Scientist: The target is an oxidoreductase from the Terrabacteria group, possibly a single domain of it: MARTVADVMTSHPATVEADQPVSVAASLMRDNDTGAVIVNDNGRIKGIVTDRDITVRVTADERGPDTPVRDACSPSVEAVGPDTSIDQAVQLMRTHAVRRLPVVEDGRAVGVVSLGDLAMERDPNSALADISAAEGNR

The starting minibinder is: SPLEDLEIIIILIKFAAAKLGLTYRELGKMTREEHAEVYKNNPDELAKLGVTHEQLAGVDFDDEGFWYLFSLLVEFLAERQERALRKANGEQ

Colleague: All structures and binding outcomes here are computed rather than measured.

Scientist: In the model, does E4R+D5N+Y24V+R80K in the binder tighten or loosen the complex?

Colleague: It loosens the modelled complex, so the start remains the incumbent. Binder Asp5 had a salt bridge to target Arg94, which neutral asparagine cannot form, while the other three positions made little contact. That loss may matter, but the substitutions come together and the variant has no reliable pose.

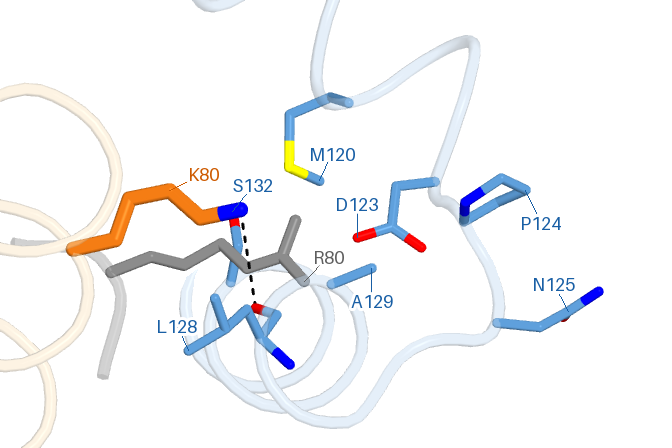
R80K with target Met120, Asp123 and Leu128, showing the old side chain in gray, the new in orange and target residues in blue. Here and below, any dashes link polar atoms that lie close in one sampled model; the discussion ignores those that don't recur across predictions.

Scientist: Does D5R+D63M+F66V+R80W reduce predicted binding?

Colleague: Yes, predicted binding falls. Binder Asp5 and Asp63 both paired with target Arg94, and this variant removes both acids, making one positive. Repulsion is plausible, but the binder's placement is too uncertain to confirm it.

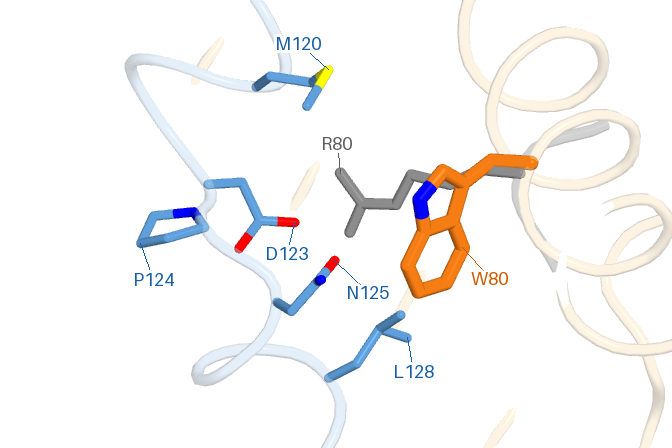
R80W laid onto the earlier pose, with target Met120, Asp123 and Leu128.

Scientist: Suppose K14V+A18L+L49F+F76T goes in. What happens to binding?

Colleague: It is predicted to decrease. Binder Lys14 formed a salt bridge with target Asp123, and binder Phe76 lay against target Gly116 and Ala119. Valine lacks the charge and threonine the broad ring, though without a dependable pose no single substitution can be blamed.

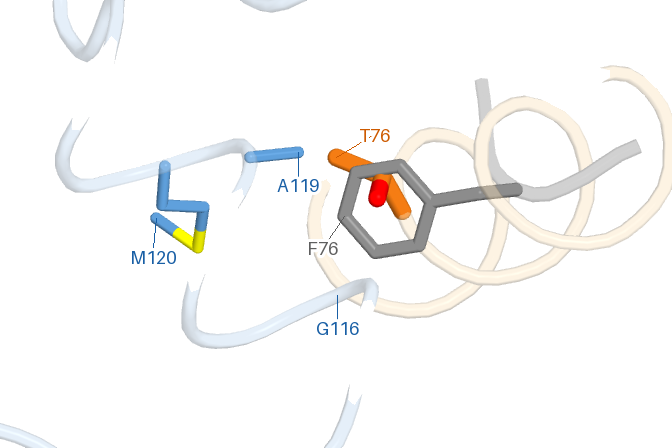
F76T with target Gly116, Ala119 and Met120.

Scientist: Does binding get worse or better with D5E?

Colleague: Better, the model predicts, and this variant becomes the incumbent. Glu5, in the binder's first helix, keeps the salt bridge to target Arg94 and now also rests against that residue. The extra methylene probably supplies reach and contact surface while preserving the charge.

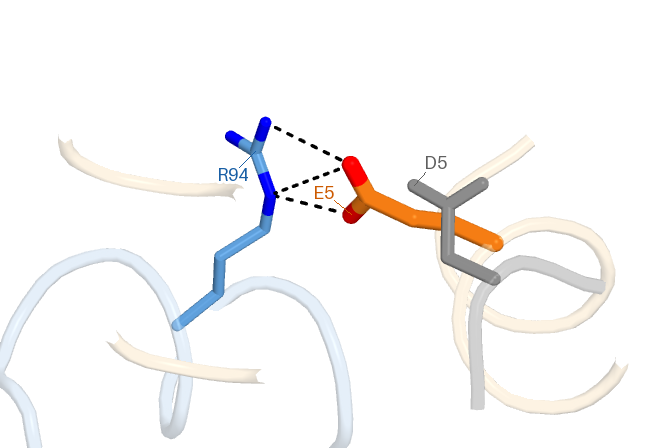
D5E with target Arg94.

Scientist: Does E5N sacrifice binding strength?

Colleague: Yes, a great deal of predicted strength, so Glu5 stays. Asparagine is shorter and uncharged, and no trustworthy pose emerges. Since this is a lone substitution, it suggests that the pairing with target Arg94 is an important anchor.

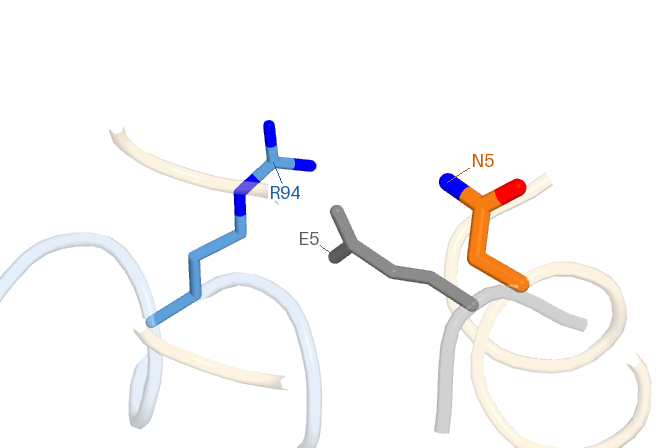
E5N with target Arg94.

Scientist: Does K87Q tighten or loosen the complex?

Colleague: Neither; modelled binding is about the same, and the incumbent stands. Binder position 87, late in helix 6, makes no lasting target contact with either side chain. Binder Glu5 loses its packing against target Arg94, at no evident cost.

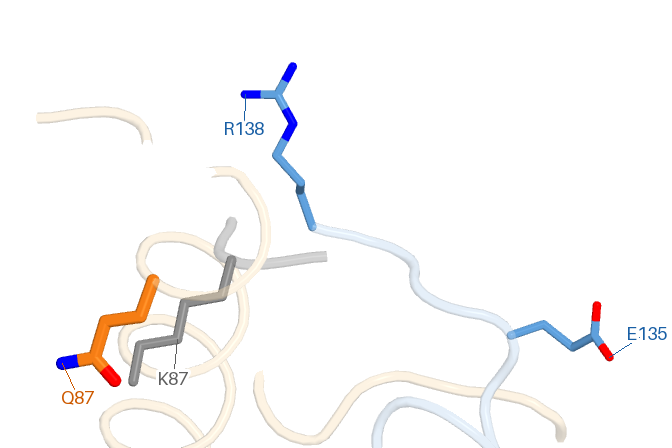
K87Q with target Glu135 and Arg138.

Scientist: Does L77Y reduce binding?

Colleague: No, it greatly increases predicted binding and is carried forward. Leu77 in binder helix 6 had no stable contact, whereas tyrosine lies against target Met120 and hydrogen-bonds to target Asp123. A long ring with a polar tip seems to suit this boundary between nonpolar and charged surface. Elsewhere, binder Ile11 gains packing with target Pro124, and binder Tyr68 loses it with target Ala97.

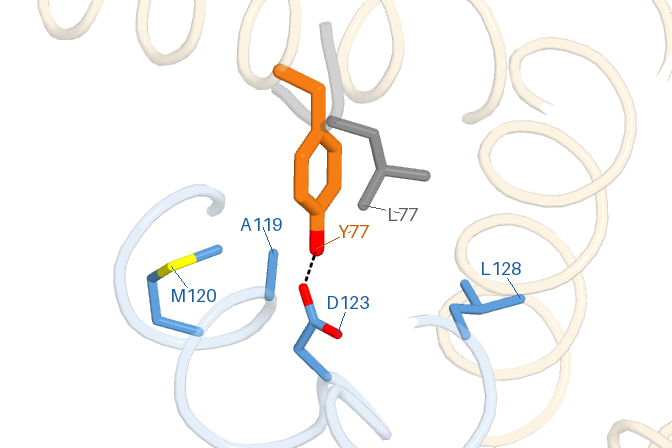
L77Y with target Ala119, Met120, Asp123 and Leu128.

Scientist: What happens to binding with S1K+K29G+A36V+L72Q?

Colleague: Predicted binding increases, and all four join the incumbent. Binder Leu72 sat against target Ala97, Arg99 and Leu115; glutamine only grazes the last two, and the other new residues make no steady contact. The pose shifts: binder Pro2 and Leu3 lose some packing, while binder Leu6 reaches target Leu118 and binder Glu4 meets target Asp87. These contacts don't clearly explain the gain, and no substitution earns individual credit.

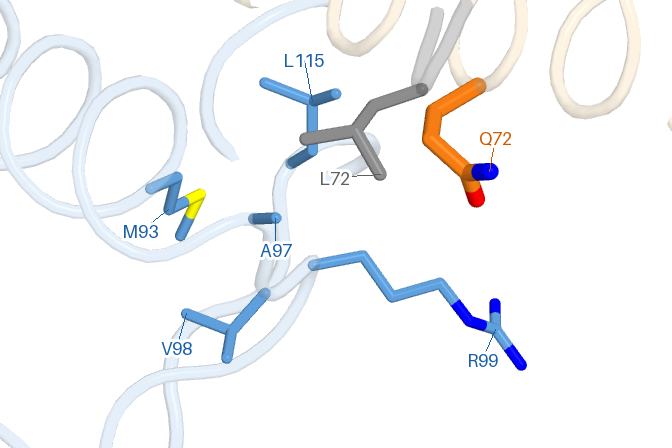
L72Q with target Ala97, Val98, Arg99 and Leu115.

Scientist: Does E4S sacrifice binding strength?

Colleague: No, predicted strength is preserved, though the incumbent keeps Glu4. That binder loop residue pressed against the similarly charged target Asp87, while serine only brushes target Asp87 and Arg122 in a shifted pose. Relief from repulsion may be offset by lost packing.

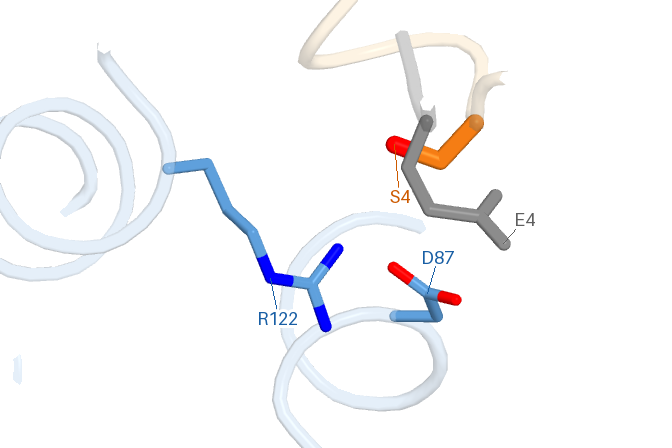
E4S with target Asp87 and Arg122.

Scientist: Is binding worse or better with L6D?

Colleague: Far worse, by the prediction. Leu6 in binder helix 1 nestled among target Val90, Leu118, Ala119 and Arg122. Aspartate keeps contact with Val90 and gains a salt bridge to Arg122, but gives up the other packing and approaches the negative target Asp87. New salt bridges, including one from binder Glu7 to Arg122, apparently cannot repay the cost of putting a charge in a largely hydrophobic patch.

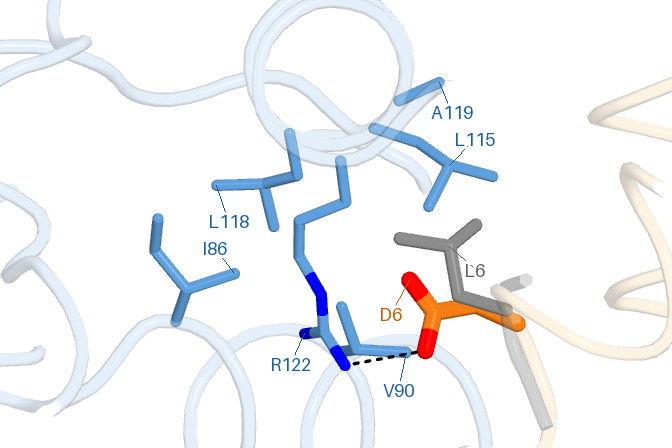
L6D with target Val90, Leu118, Ala119 and Arg122.

Scientist: Does I11V+K14R+A17G+Y77R tighten or loosen the complex?

Colleague: It loosens the modelled complex considerably, and the pose moves. Binder Val11 no longer reaches target Pro124, while binder Arg14 retains the bridge to target Asp123. Binder Arg77 pairs with target Asp123 and Asp130 but lacks tyrosine's packing against target Met120. Lost nonpolar contact could be responsible, and glycine may destabilize the binder's first helix; the effects can't be separated.

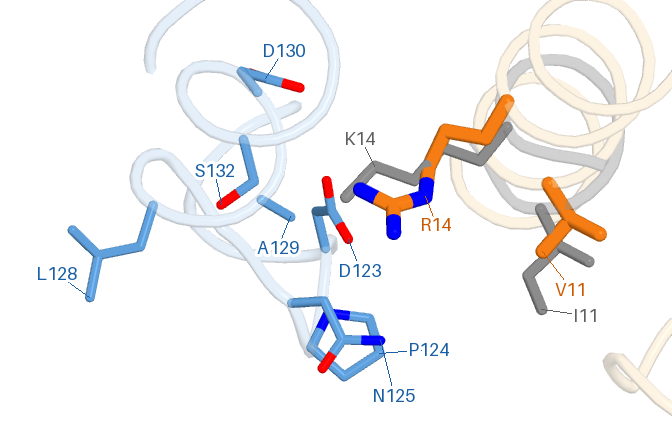
I11V+K14R with target Asp123, Pro124, Asn125 and Asp130.

Scientist: Does L22K reduce binding?

Colleague: No, predicted binding holds despite a shift in pose, and the incumbent is unchanged. Neither leucine nor lysine at this binder loop position engages the target consistently, which probably explains the tolerance.

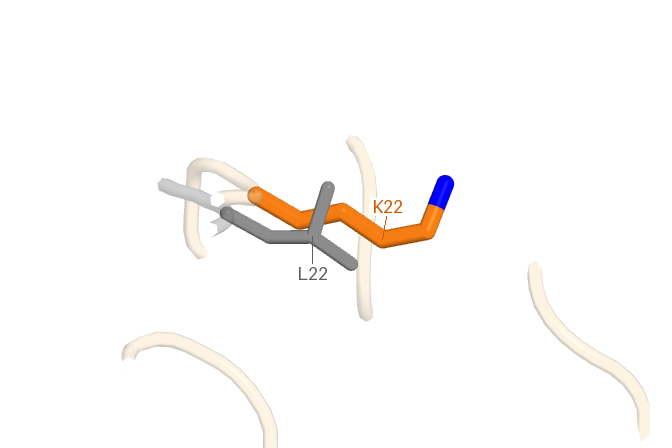
L22K, with no target residue near enough to draw.

Scientist: If K14T+A18W+F76L+R80S is introduced, what happens to binding?

Colleague: It drops sharply in the model. Binder position 14 loses its salt bridge to target Asp123, and binder positions 76 and 80 both leave target Met120. In the altered pose, binder Leu76 contacts target Leu115, Gly116 and Leu128, binder Ser80 hydrogen-bonds to target Ser132, and binder Trp18 finds no steady partner. The new contacts seem a poor exchange for the combined hold on Met120 and Asp123.

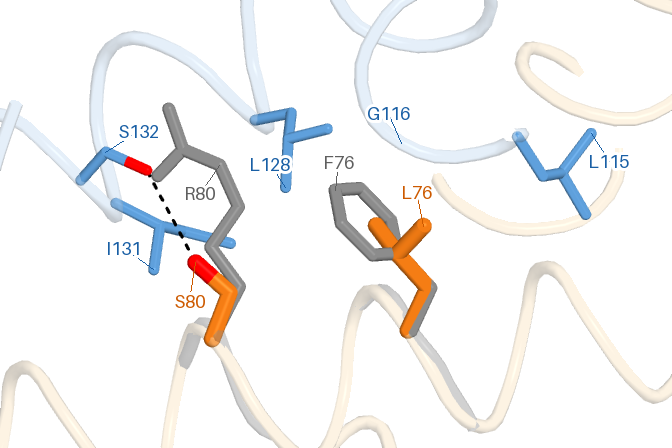
F76L+R80S, with the old binder laid onto the new pose, and target Leu115, Gly116, Leu128 and Ser132.

Scientist: Does E5W+L6M+K14R+L85Q sacrifice binding strength?

Colleague: Yes, the predicted loss is large. Binder Trp5 still leans on target Arg94 but cannot form a salt bridge, and as the pose shifts, binder Arg14 sits against target Asn125 instead of pairing with Asp123. Binder Met6 keeps leucine's partners and adds target Leu115, while binder Gln85 stays out of contact. Losing two charge pairs is a likely cause, though it isn't isolated.

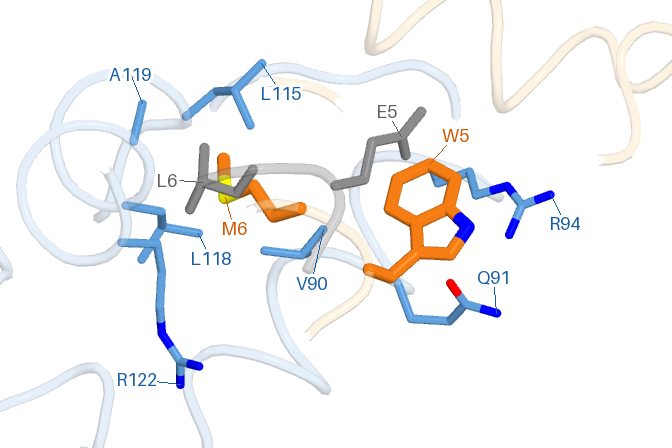
E5W+L6M with target Val90, Arg94, Leu115, Leu118 and Arg122.

Scientist: Does binding get worse or better with F76H?

Colleague: Most likely neither, according to the model, so the binder keeps Phe76. With some movement of the pose, histidine still covers target Gly116 and Met120, though no longer Ala119. A smaller, more polar ring appears sufficient here, perhaps because it too can lie flat over the glycine.

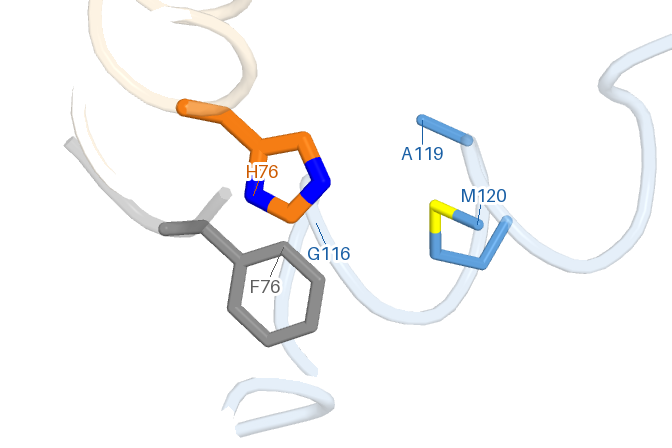
F76H with target Gly116, Ala119 and Met120.

Scientist: Does K14R+L49V+D63A+R80E tighten or loosen the complex?

Colleague: Neither; computed binding is about level, and the incumbent stays. Binder Arg14 maintains the bridge to target Asp123, but the binder loses Asp63's bridge to target Arg94, Arg80's packing with target Met120 and Leu49's faint contact with target Leu128. Those may be secondary, or the shifted pose may compensate through a new bridge between binder Glu7 and target Arg122.

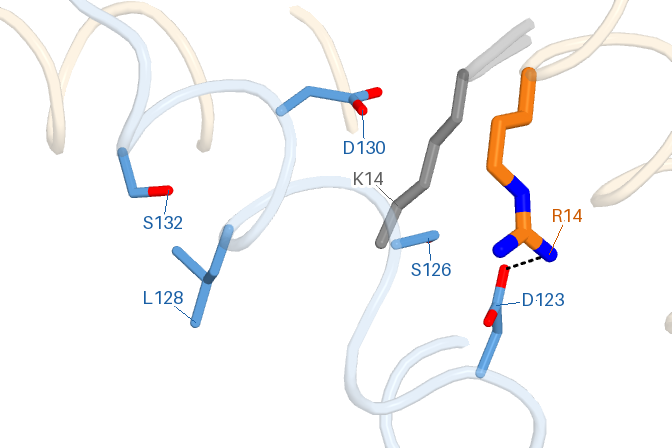
K14R with target Asp123, Ser126, Leu128 and Asp130.

Scientist: Does A17Y reduce binding?

Colleague: No, binding is expected to hold, but the substitution isn't adopted. Ala17 in binder helix 1 had no regular contact, and tyrosine merely skims target Ala129 and Ala133. Other binder residues gain contacts with target Arg122 and Asp123 and lose packing with Pro124, for no clear net benefit.

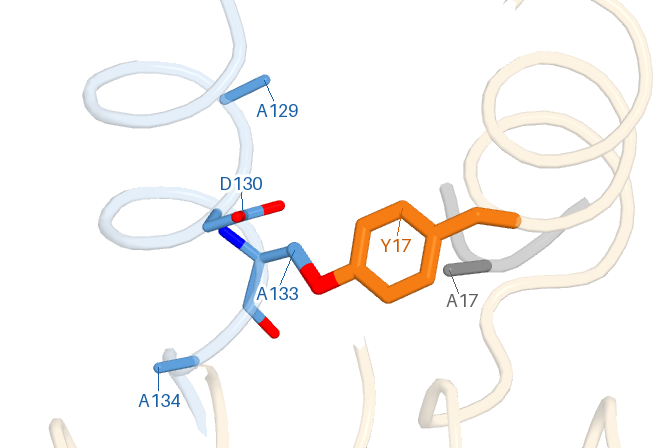
A17Y with target Ala129, Asp130, Ala133 and Ala134.

Scientist: What happens to binding with L73F?

Colleague: Predicted binding decreases steeply. Leu73 in binder helix 6 rested against target Leu115; phenylalanine keeps that contact and adds target Ala119, while binder Gln72 gains packing too. The contacts don't explain the loss, although the bulkier, rigid ring might fit the space poorly.

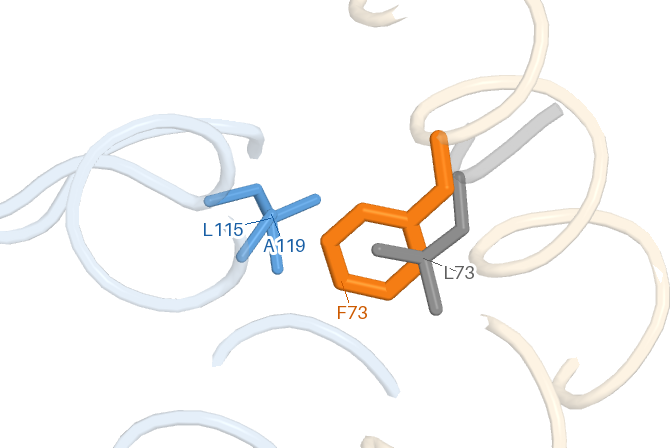
L73F with target Leu115 and Ala119.

Scientist: Which design is best overall?

Colleague: The incumbent carrying S1K+D5E+K29G+A36V+L72Q+L77Y. It is predicted to bind far better than the start, with a confidently modelled interface. Its sequence is: KPLEELEIIIILIKFAAAKLGLTYRELGGMTREEHVEVYKNNPDELAKLGVTHEQLAGVDFDDEGFWYLFSQLVEFYAERQERALRKANGEQ

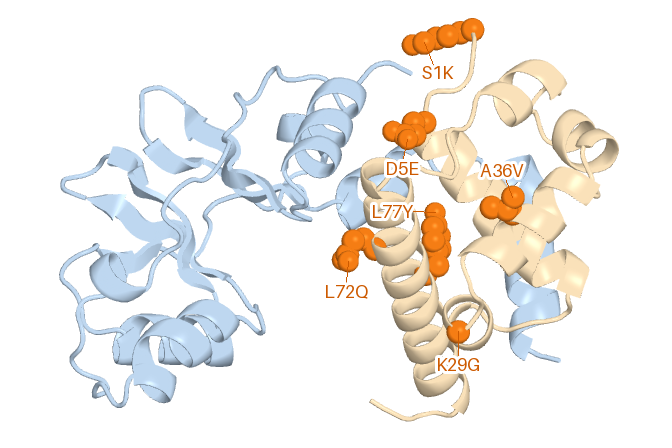
The whole final complex, with the target pale blue, the binder pale orange and side chains that differ from the start as orange spheres.

Scientist: So what does this target want from a binder?

Colleague: The predictions favor a hydrophobic center flanked by charge pairs, supplied mostly by binder helices 1 and 6. Binder Leu6, Ile10, Leu69 and Leu73 cover target Val90, Leu115, Leu118 and Ala119. On one side, target Arg94 favors an acid at binder position 5, preferably glutamate, and binder Tyr68 hydrogen-bonds to the target backbone from Ala97 to Arg99.

On the other side, the model favors tyrosine at binder position 77, which engages both target Met120 and Asp123. The better designs also keep a ring at binder position 76, where phenylalanine and histidine both serve, and a positive residue at binder position 14 paired with Asp123, though that position never changes alone.

In the binder, the predictions argue against removing the charge at position 5, placing aspartate at 6 or enlarging Leu73 to phenylalanine. Single substitutions at positions 4, 17, 22 and 87 make little difference, and added contacts or salt bridges alone don't guarantee better predicted binding.